# Designing an antibody Fv against a DUF2551 domain-containing protein

The target is a DUF2551 domain-containing protein: MGSIRSKIKSRVEKFIEVDSTGYRRAILCIFIKVKKATIDELHEMLGKKYNVSRNTVASMVGYIHSKLGILRSHKESYKTPMVYTLREEYLDLLMKVVNTPPESSNDAIA

The starting Fv, with heavy (HC) and light (LC) chains each numbered sequentially: VH: QVQLKESGPGLVAPSQSLSITCTVSGFSLTSHRFHWVRQPPGKGLEWLGIIRYRGSKGYDSALMSRLSISKDNSKSQVFLKMNSLQSTDTAMYYCASSHPGGGSQLEYWGQGTLVTVSA VL: DVLMTQTPLSLPVSLGDQASISCRSSQIVKDEFGVNLLEWYLQKPGQSPKLLIYKASDRASGVPDRFSGSGSGTDFTLKISGVEAEDLGVYYCFQVLGDTFTFGGGTQLEIK

Backbone model:
Amino acid sequence: MGSIRSKIKSRVEKFIEVDSTGYRRAILCIFIKVKKATIDELHEMLGKKYNVSRNTVASMVGYIHSKLGILRSHKESYKTPMVYTLREEYLDLLMKVVNTPPESSNDAIA
Amino acid sequence: QVQLKESGPGLVAPSQSLSITCTVSGFSLTSHRFHWVRQPPGKGLEWLGIIRYRGSKGYDSALMSRLSISKDNSKSQVFLKMNSLQSTDTAMYYCASSHPGGGSQLEYWGQGTLVTVSA
Amino acid sequence: DVLMTQTPLSLPVSLGDQASISCRSSQIVKDEFGVNLLEWYLQKPGQSPKLLIYKASDRASGVPDRFSGSGSGTDFTLKISGVEAEDLGVYYCFQVLGDTFTFGGGTQLEIK
Repeated sequence: MGSIRSKIKSRVEKFIEVDSTGYRRAILCIFIKVKKATIDELHEMLGKKYNVSRNTVASMVGYIHSKLGILRSHKESYKTPMVYTLREEYLDLLMKVVNTPPESSNDAIA
Repeated sequence: QVQLKESGPGLVAPSQSLSITCTVSGFSLTSHRFHWVRQPPGKGLEWLGIIRYRGSKGYDSALMSRLSISKDNSKSQVFLKMNSLQSTDTAMYYCASSHPGGGSQLEYWGQGTLVTVSA
Repeated sequence: DVLMTQTPLSLPVSLGDQASISCRSSQIVKDEFGVNLLEWYLQKPGQSPKLLIYKASDRASGVPDRFSGSGSGTDFTLKISGVEAEDLGVYYCFQVLGDTFTFGGGTQLEIK
């Protein structure tokens, strides 16, 4: 088995590799920049470039929280919106994965 | 300014191999996904495969045993190889890609290169 | 593999008419986040294809309002209100779910 950190890295890499809309990379970039946000704040920020529904944003944030494991969640009170915060121990990992160039391929025909 | 340009052999004999190069200018291969698409004369578009910016690949299942896609980031080139050519492989061959950071939307296309498979 | 079936194969219209093109997939092309991963392209004679619609209903940059996409899951429609001469060509739907992608067979829009 790999380390927990190595498993998280692999999950994030796969998450952005199959990103057919560009939303997945974009929402990770927002978390890198702002560190914490509500669903409505993320929807507003993504809406500046993308036509994405709030339900889609909520579903993606839920996935990032539960399946990738890089967020924690908190409510100030029962009636306030959930705040999602990027776990600080994964900031460097996330920056590398989002910006890391792919490996060179030996499949090149030369 | 982003440009994709295909370069291929033109005429190829049956049973031989096809090699096509897509030369990319205007941005790095590491930030984009690249697709190969072909169009037989007078017929529709056929998707052949994809190479993603981290090097993972997908191929049309009917053709995957004959196809190989690769890239050379330092030369800004994407390659298509197809083995065991038949006359039905005669087509215009295109490379295509998305915007940087975009999804799989094919916003950039080369002009295409015609490959004719004939005895 | 996902099969994409377009109808009609040929669609003759008069300028100013509404045109409607159907695309059906053999499998659901909606991802786990509810996004329909279906695109529409136009190929004008002698040109490379151009993106018109993505996510089934979103117009690409610079695409006029007369183009509208709809549908979900397996059944999708492209509508063109008030067809203009520049709209003539072949329309393709394209599914982009997962690792392998598929074009529809195409619909030729032409003046009758």

Every structure and binding effect described here is a computed prediction rather than a measurement.

## 1. LC D31L

LC Asp31, in CDR-L1, grazes target Arg24. Would you expect D31L to give a stronger or weaker binder?

Much weaker, the prediction says. No reliable binding pose emerges, so the starting Fv remains the working design. A negative charge near target Arg24 may matter more than the slight contact suggests.

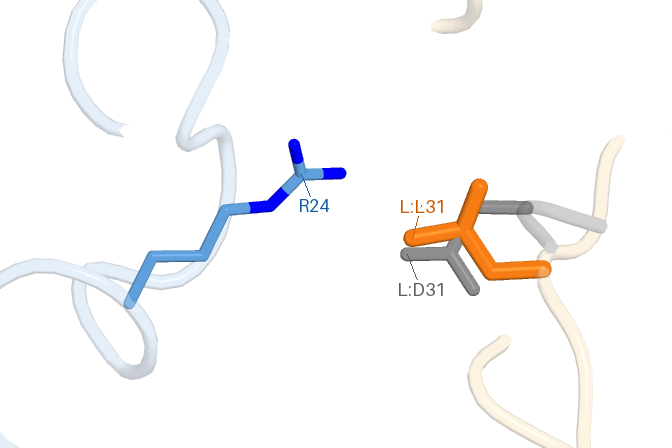
LC D31L overlaid on the earlier pose, with the old side chain gray, the new one orange and target Arg24 blue. Only one of the repeated predictions is pictured each time, with dashes for its possible hydrogen bonds; the text follows the consensus of the predictions, so the two can differ.

## 2. HC R52W

HC Arg52, in CDR-H2, rests against target Glu17. How would binding shift with R52W?

It is predicted to weaken sharply. The candidate finds no convincing pose and is dropped. Bulky, neutral tryptophan probably suits this acidic neighbor less well than flexible, positive arginine.

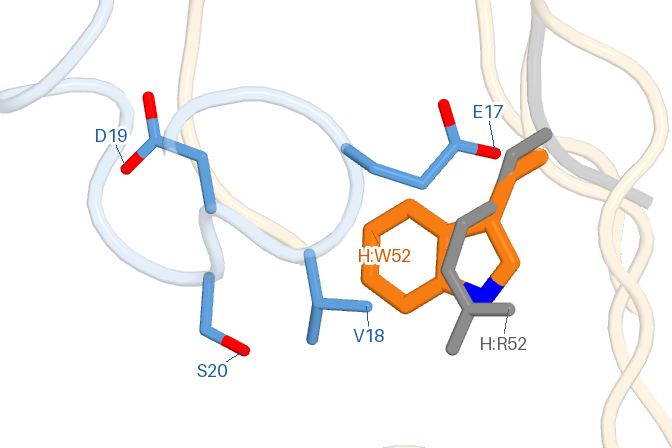
HC R52W beside target Glu17, Val18, Asp19 and Ser20.

## 3. HC P100I

HC Pro100, in CDR-H3, has no consistent target contact. True or false: P100I makes the Fv a weaker binder.

False: predicted binding strengthens, and P100I enters the working design. The isoleucine lies against target Arg25. Hydrogen bonds also appear from the HC Gly101 backbone to target Lys49 and Tyr50, and from HC Arg54 to the backbone of target Val97. Isoleucine may cover the nonpolar stem of Arg25, while removing proline may let the loop settle differently.

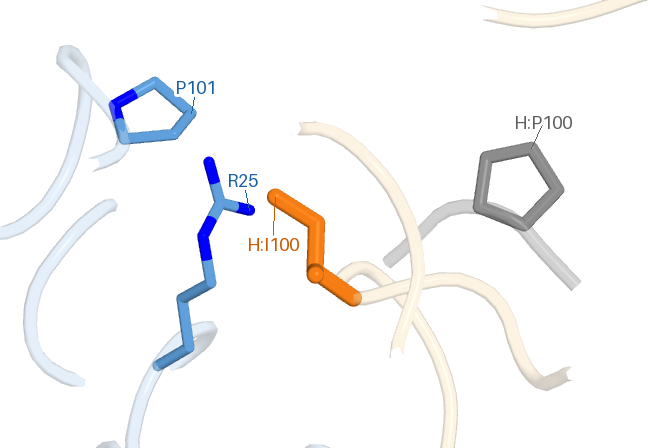
HC P100I near target Arg25 and Pro101, with the old binder overlaid on the new pose.

## 4. HC Y53S

HC Tyr53, in CDR-H2, leans on target Pro102. With Y53S, would you call the result stronger or weaker?

Weaker in the model, so tyrosine stays. Serine makes no lasting contact, and HC Gly101 loses its hydrogen bond to target Lys49. The small side chain probably cannot replace an aromatic face against proline.

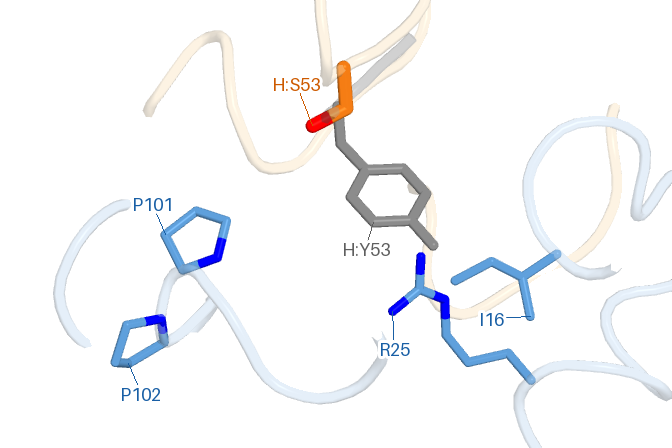
HC Y53S with target Ile16, Arg25, Pro101 and Pro102.

## 5. HC Y53M and LC F33W

HC Tyr53 meets target Pro102, while LC Phe33 in CDR-L1 nestles among target Phe15, Arg24, Ser59, Met60 and Tyr63, its backbone hydrogen-bonded to Thr56. How would binding respond to HC Y53M plus LC F33W?

Predicted binding falls steeply. There is no dependable pose, and neither substitution is kept. Tryptophan may overfill the largely hydrophobic pocket, or methionine may poorly replace the tyrosine ring, but their effects cannot be separated.

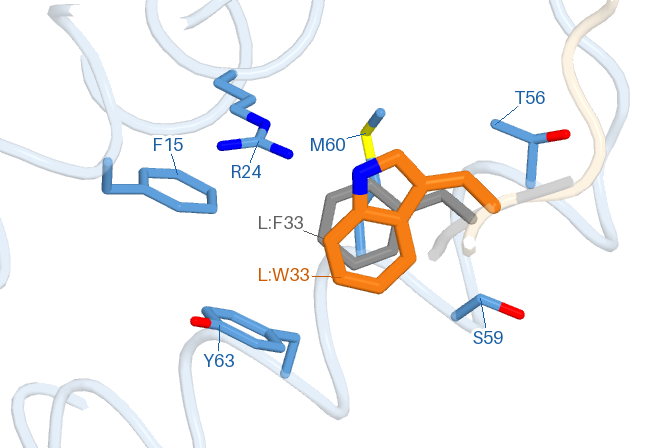
LC F33W among target Phe15, Arg24, Thr56, Ser59, Met60 and Tyr63.

## 6. HC R54A and HC G102T

HC Arg54, in CDR-H2, forms a salt bridge with target Glu13, touches Pro102 and bonds to the Val97 backbone, though it sits near positive Lys9. HC Gly102, in CDR-H3, skims target Thr21 and Gly22. True or false: R54A with G102T weakens binding.

True, by a large predicted margin, and both are discarded. Alanine only brushes target Glu17, and threonine skims Ser20, Thr21 and Gly22. HC Tyr53 gains contact with target Glu17, but HC Gly101 loses its bond to target Lys49. The missing salt bridge is a plausible cause, although threonine could also strain the loop.

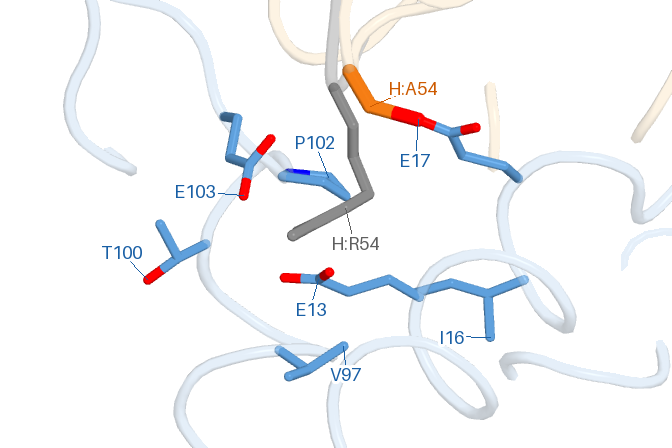
HC R54A with target residues including Glu13, Glu17, Val97 and Pro102.

## 7. HC R33Y

HC Arg33, in CDR-H1, hydrogen-bonds to the backbone of target Asp19. Would R33Y make a stronger or weaker binder?

Stronger, as computed, and R33Y is carried forward. Tyrosine makes only glancing contact with target Ile16 and Asp19. HC Gly101 loses its bond to target Lys49, and LC Phe33 its packing against target Arg24. HC Arg54 is no longer close to target Lys9, which may ease repulsion, but the contacts do not clearly explain the gain.

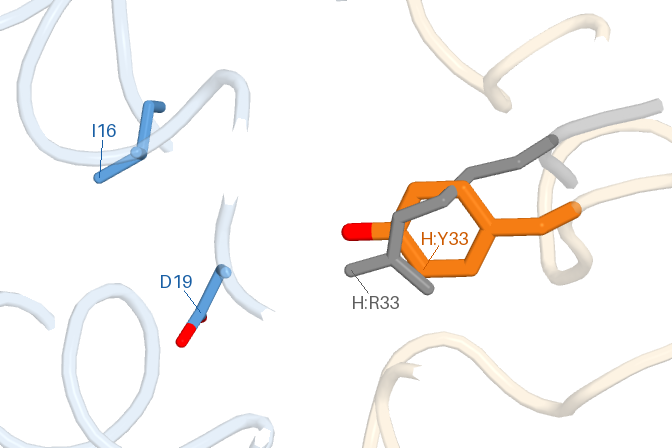
HC R33Y beside target Ile16 and Asp19.

## 8. LC F101I

LC Phe101, in CDR-L3, just reaches target Ser20. How would binding shift with F101I?

Hardly at all in the prediction, so phenylalanine stays. Isoleucine has no persistent target contact, suggesting that the original touch contributes little.

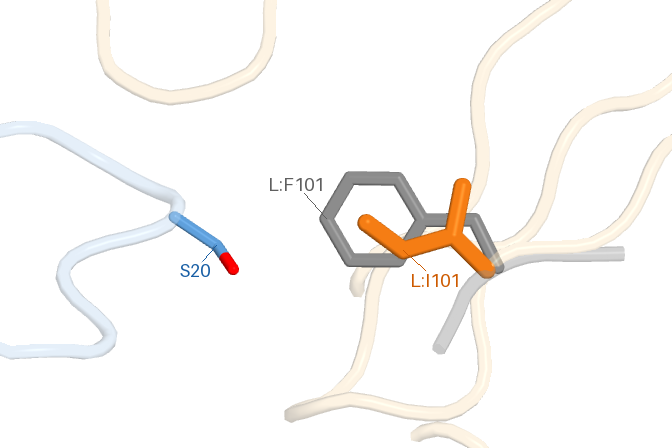
LC F101I near target Ser20.

## 9. LC L37R and LC F101D

LC Leu37, in CDR-L1, presses against target Ser20, which LC Phe101 grazes. True or false: L37R with F101D gives a weaker binder.

True: modelled binding is far weaker. No credible pose forms, and the pair is rejected. Burying charges around target Ser20 may be costly, though either substitution could be responsible.

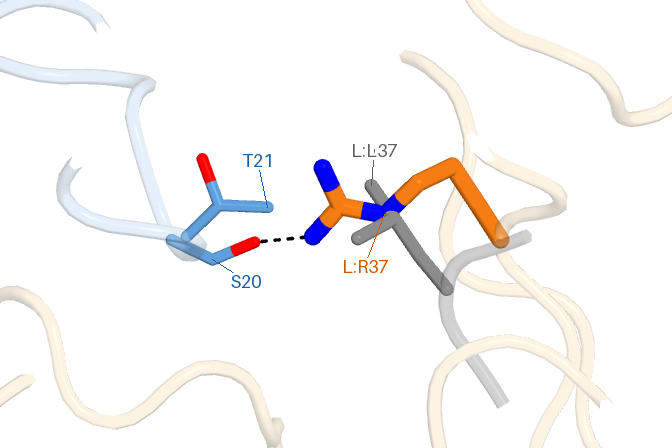
LC L37R beside target Ser20 and Thr21.

## 10. HC G101E and HC S104I

In CDR-H3, the HC Gly101 backbone hydrogen-bonds to target Tyr50. HC Ser104 sits against target Ser20, bonding to its backbone through both side chain and backbone. Would G101E with S104I be stronger or weaker?

Stronger, by prediction, and both join the working design. Glutamate keeps the Tyr50 bond and adds packing and a salt bridge with target Lys49. Isoleucine gives up the side-chain hydrogen bond but retains the backbone bond and packing at Ser20. The new charge pair is an appealing explanation, but neither substitution is tested alone.

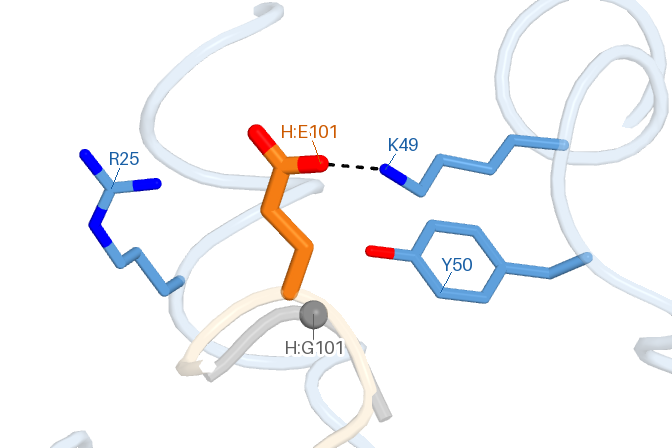
HC G101E with target Arg25, Lys49 and Tyr50.

## 11. HC S28V

HC Ser28, in CDR-H1, has no regular partner on the target. How would binding change with S28V?

It is expected to stay about level, and serine remains. Valine also fails to engage the target, which probably explains the indifference.

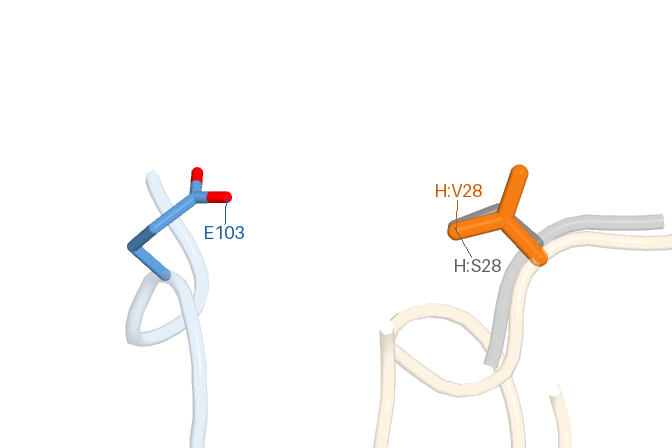
HC S28V with target Glu103.

## 12. HC I104L and LC F101W

HC Ile104 holds target Ser20 through packing and a backbone hydrogen bond, while LC Phe101 lightly touches it. True or false: HC I104L with LC F101W weakens binding.

True, and the predicted loss is large, so neither is adopted. Both positions keep their Ser20 contacts. LC Lys55 replaces LC Val35 against target Thr21, and HC Tyr53 gains a hydrogen bond to the target Val98 backbone. These modest changes do not account for the drop.

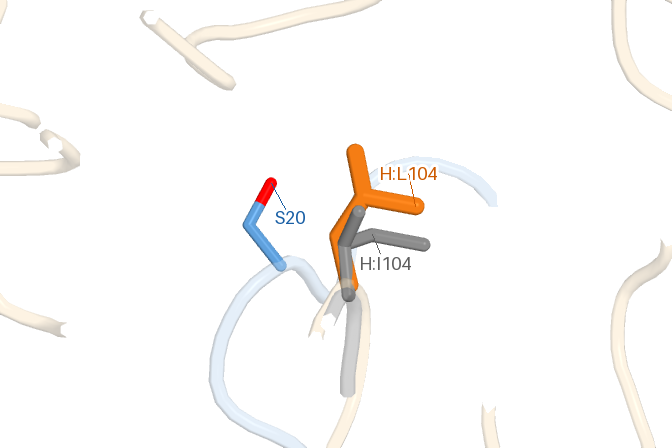
HC I104L beside target Ser20.

## 13. HC Q105R

HC Gln105, in CDR-H3, makes no sustained target contact. Would Q105R yield a stronger or weaker binder?

Neither: predicted binding is comparable, and glutamine stays. Arginine likewise finds no partner, so its charge seems to go unused.

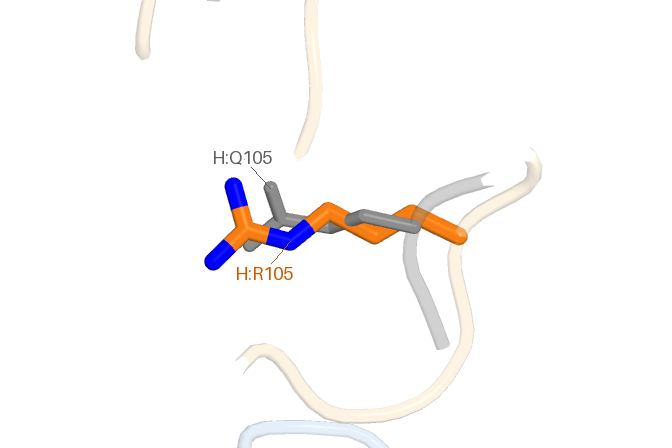
HC Q105R, with no target residue close enough to draw.

## 14. HC I100V

HC Ile100 lies against target Arg25. How would binding shift with the smaller side chain of I100V?

The model suggests little change, and the working design keeps isoleucine. Valine preserves the contact, so either branched hydrophobic residue appears sufficient where proline makes no steady contact.

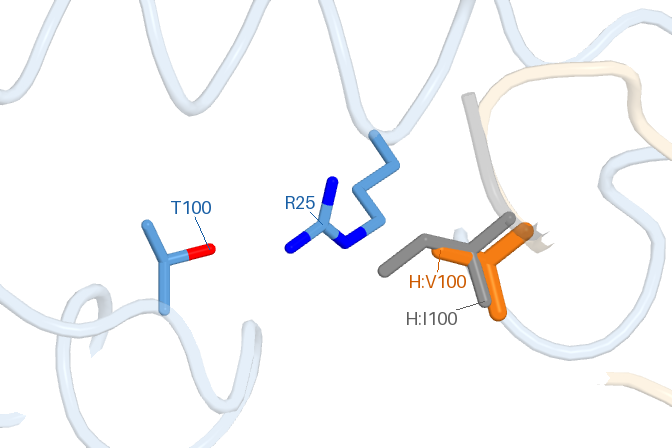
HC I100V near target Arg25 and Thr100.

## What this target wants

The best design is candidate 10, carrying HC R33Y, P100I, G101E and S104I. Its interface is confidently modelled, and it is predicted to bind far better than the starting Fv.

Its sequence: VH: QVQLKESGPGLVAPSQSLSITCTVSGFSLTSHYFHWVRQPPGKGLEWLGIIRYRGSKGYDSALMSRLSISKDNSKSQVFLKMNSLQSTDTAMYYCASSHIEGGIQLEYWGQGTLVTVSA VL: DVLMTQTPLSLPVSLGDQASISCRSSQIVKDEFGVNLLEWYLQKPGQSPKLLIYKASDRASGVPDRFSGSGSGTDFTLKISGVEAEDLGVYYCFQVLGDTFTFGGGTQLEIK

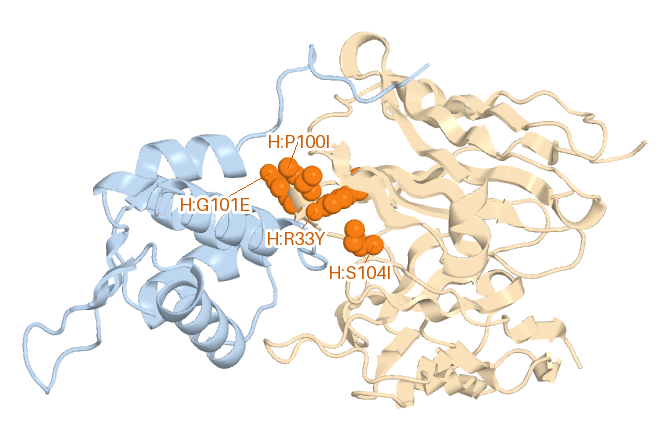
The final complex, with the target pale blue, the binder pale orange and side chains changed from the start as orange spheres.

In CDR-H3, the predictions favor isoleucine or valine at HC 100 against target Arg25. They also favor the combination of HC Glu101, facing target Lys49, and HC Ile104, against target Ser20. In CDR-H2, they favor positive HC Arg52 and Arg54 opposite target Glu17 and Glu13, with aromatic HC Tyr53 between them. Tyrosine is preferred to arginine at HC 33, for unclear reasons.

The favored light chain is unchanged. LC Phe33 fills the pocket around target Phe15, Met60 and Tyr63, and LC Glu32 pairs with target Arg24. Hydrophobic LC Val35 and Leu37 cover target Thr21 and Ser20, while LC Lys55 and Asp58 supply hydrogen bonds to target Tyr23 and Asn51.

The predictions argue against leucine in place of acidic LC Asp31, tryptophan at HC 52 and serine at HC 53. Paired substitutions give less specific warnings against enlarging LC Phe33, truncating HC Arg54, and adding charge or a larger ring around target Ser20. The changes tried at HC 28 and HC 105, which lack steady target contact, bring no predicted benefit.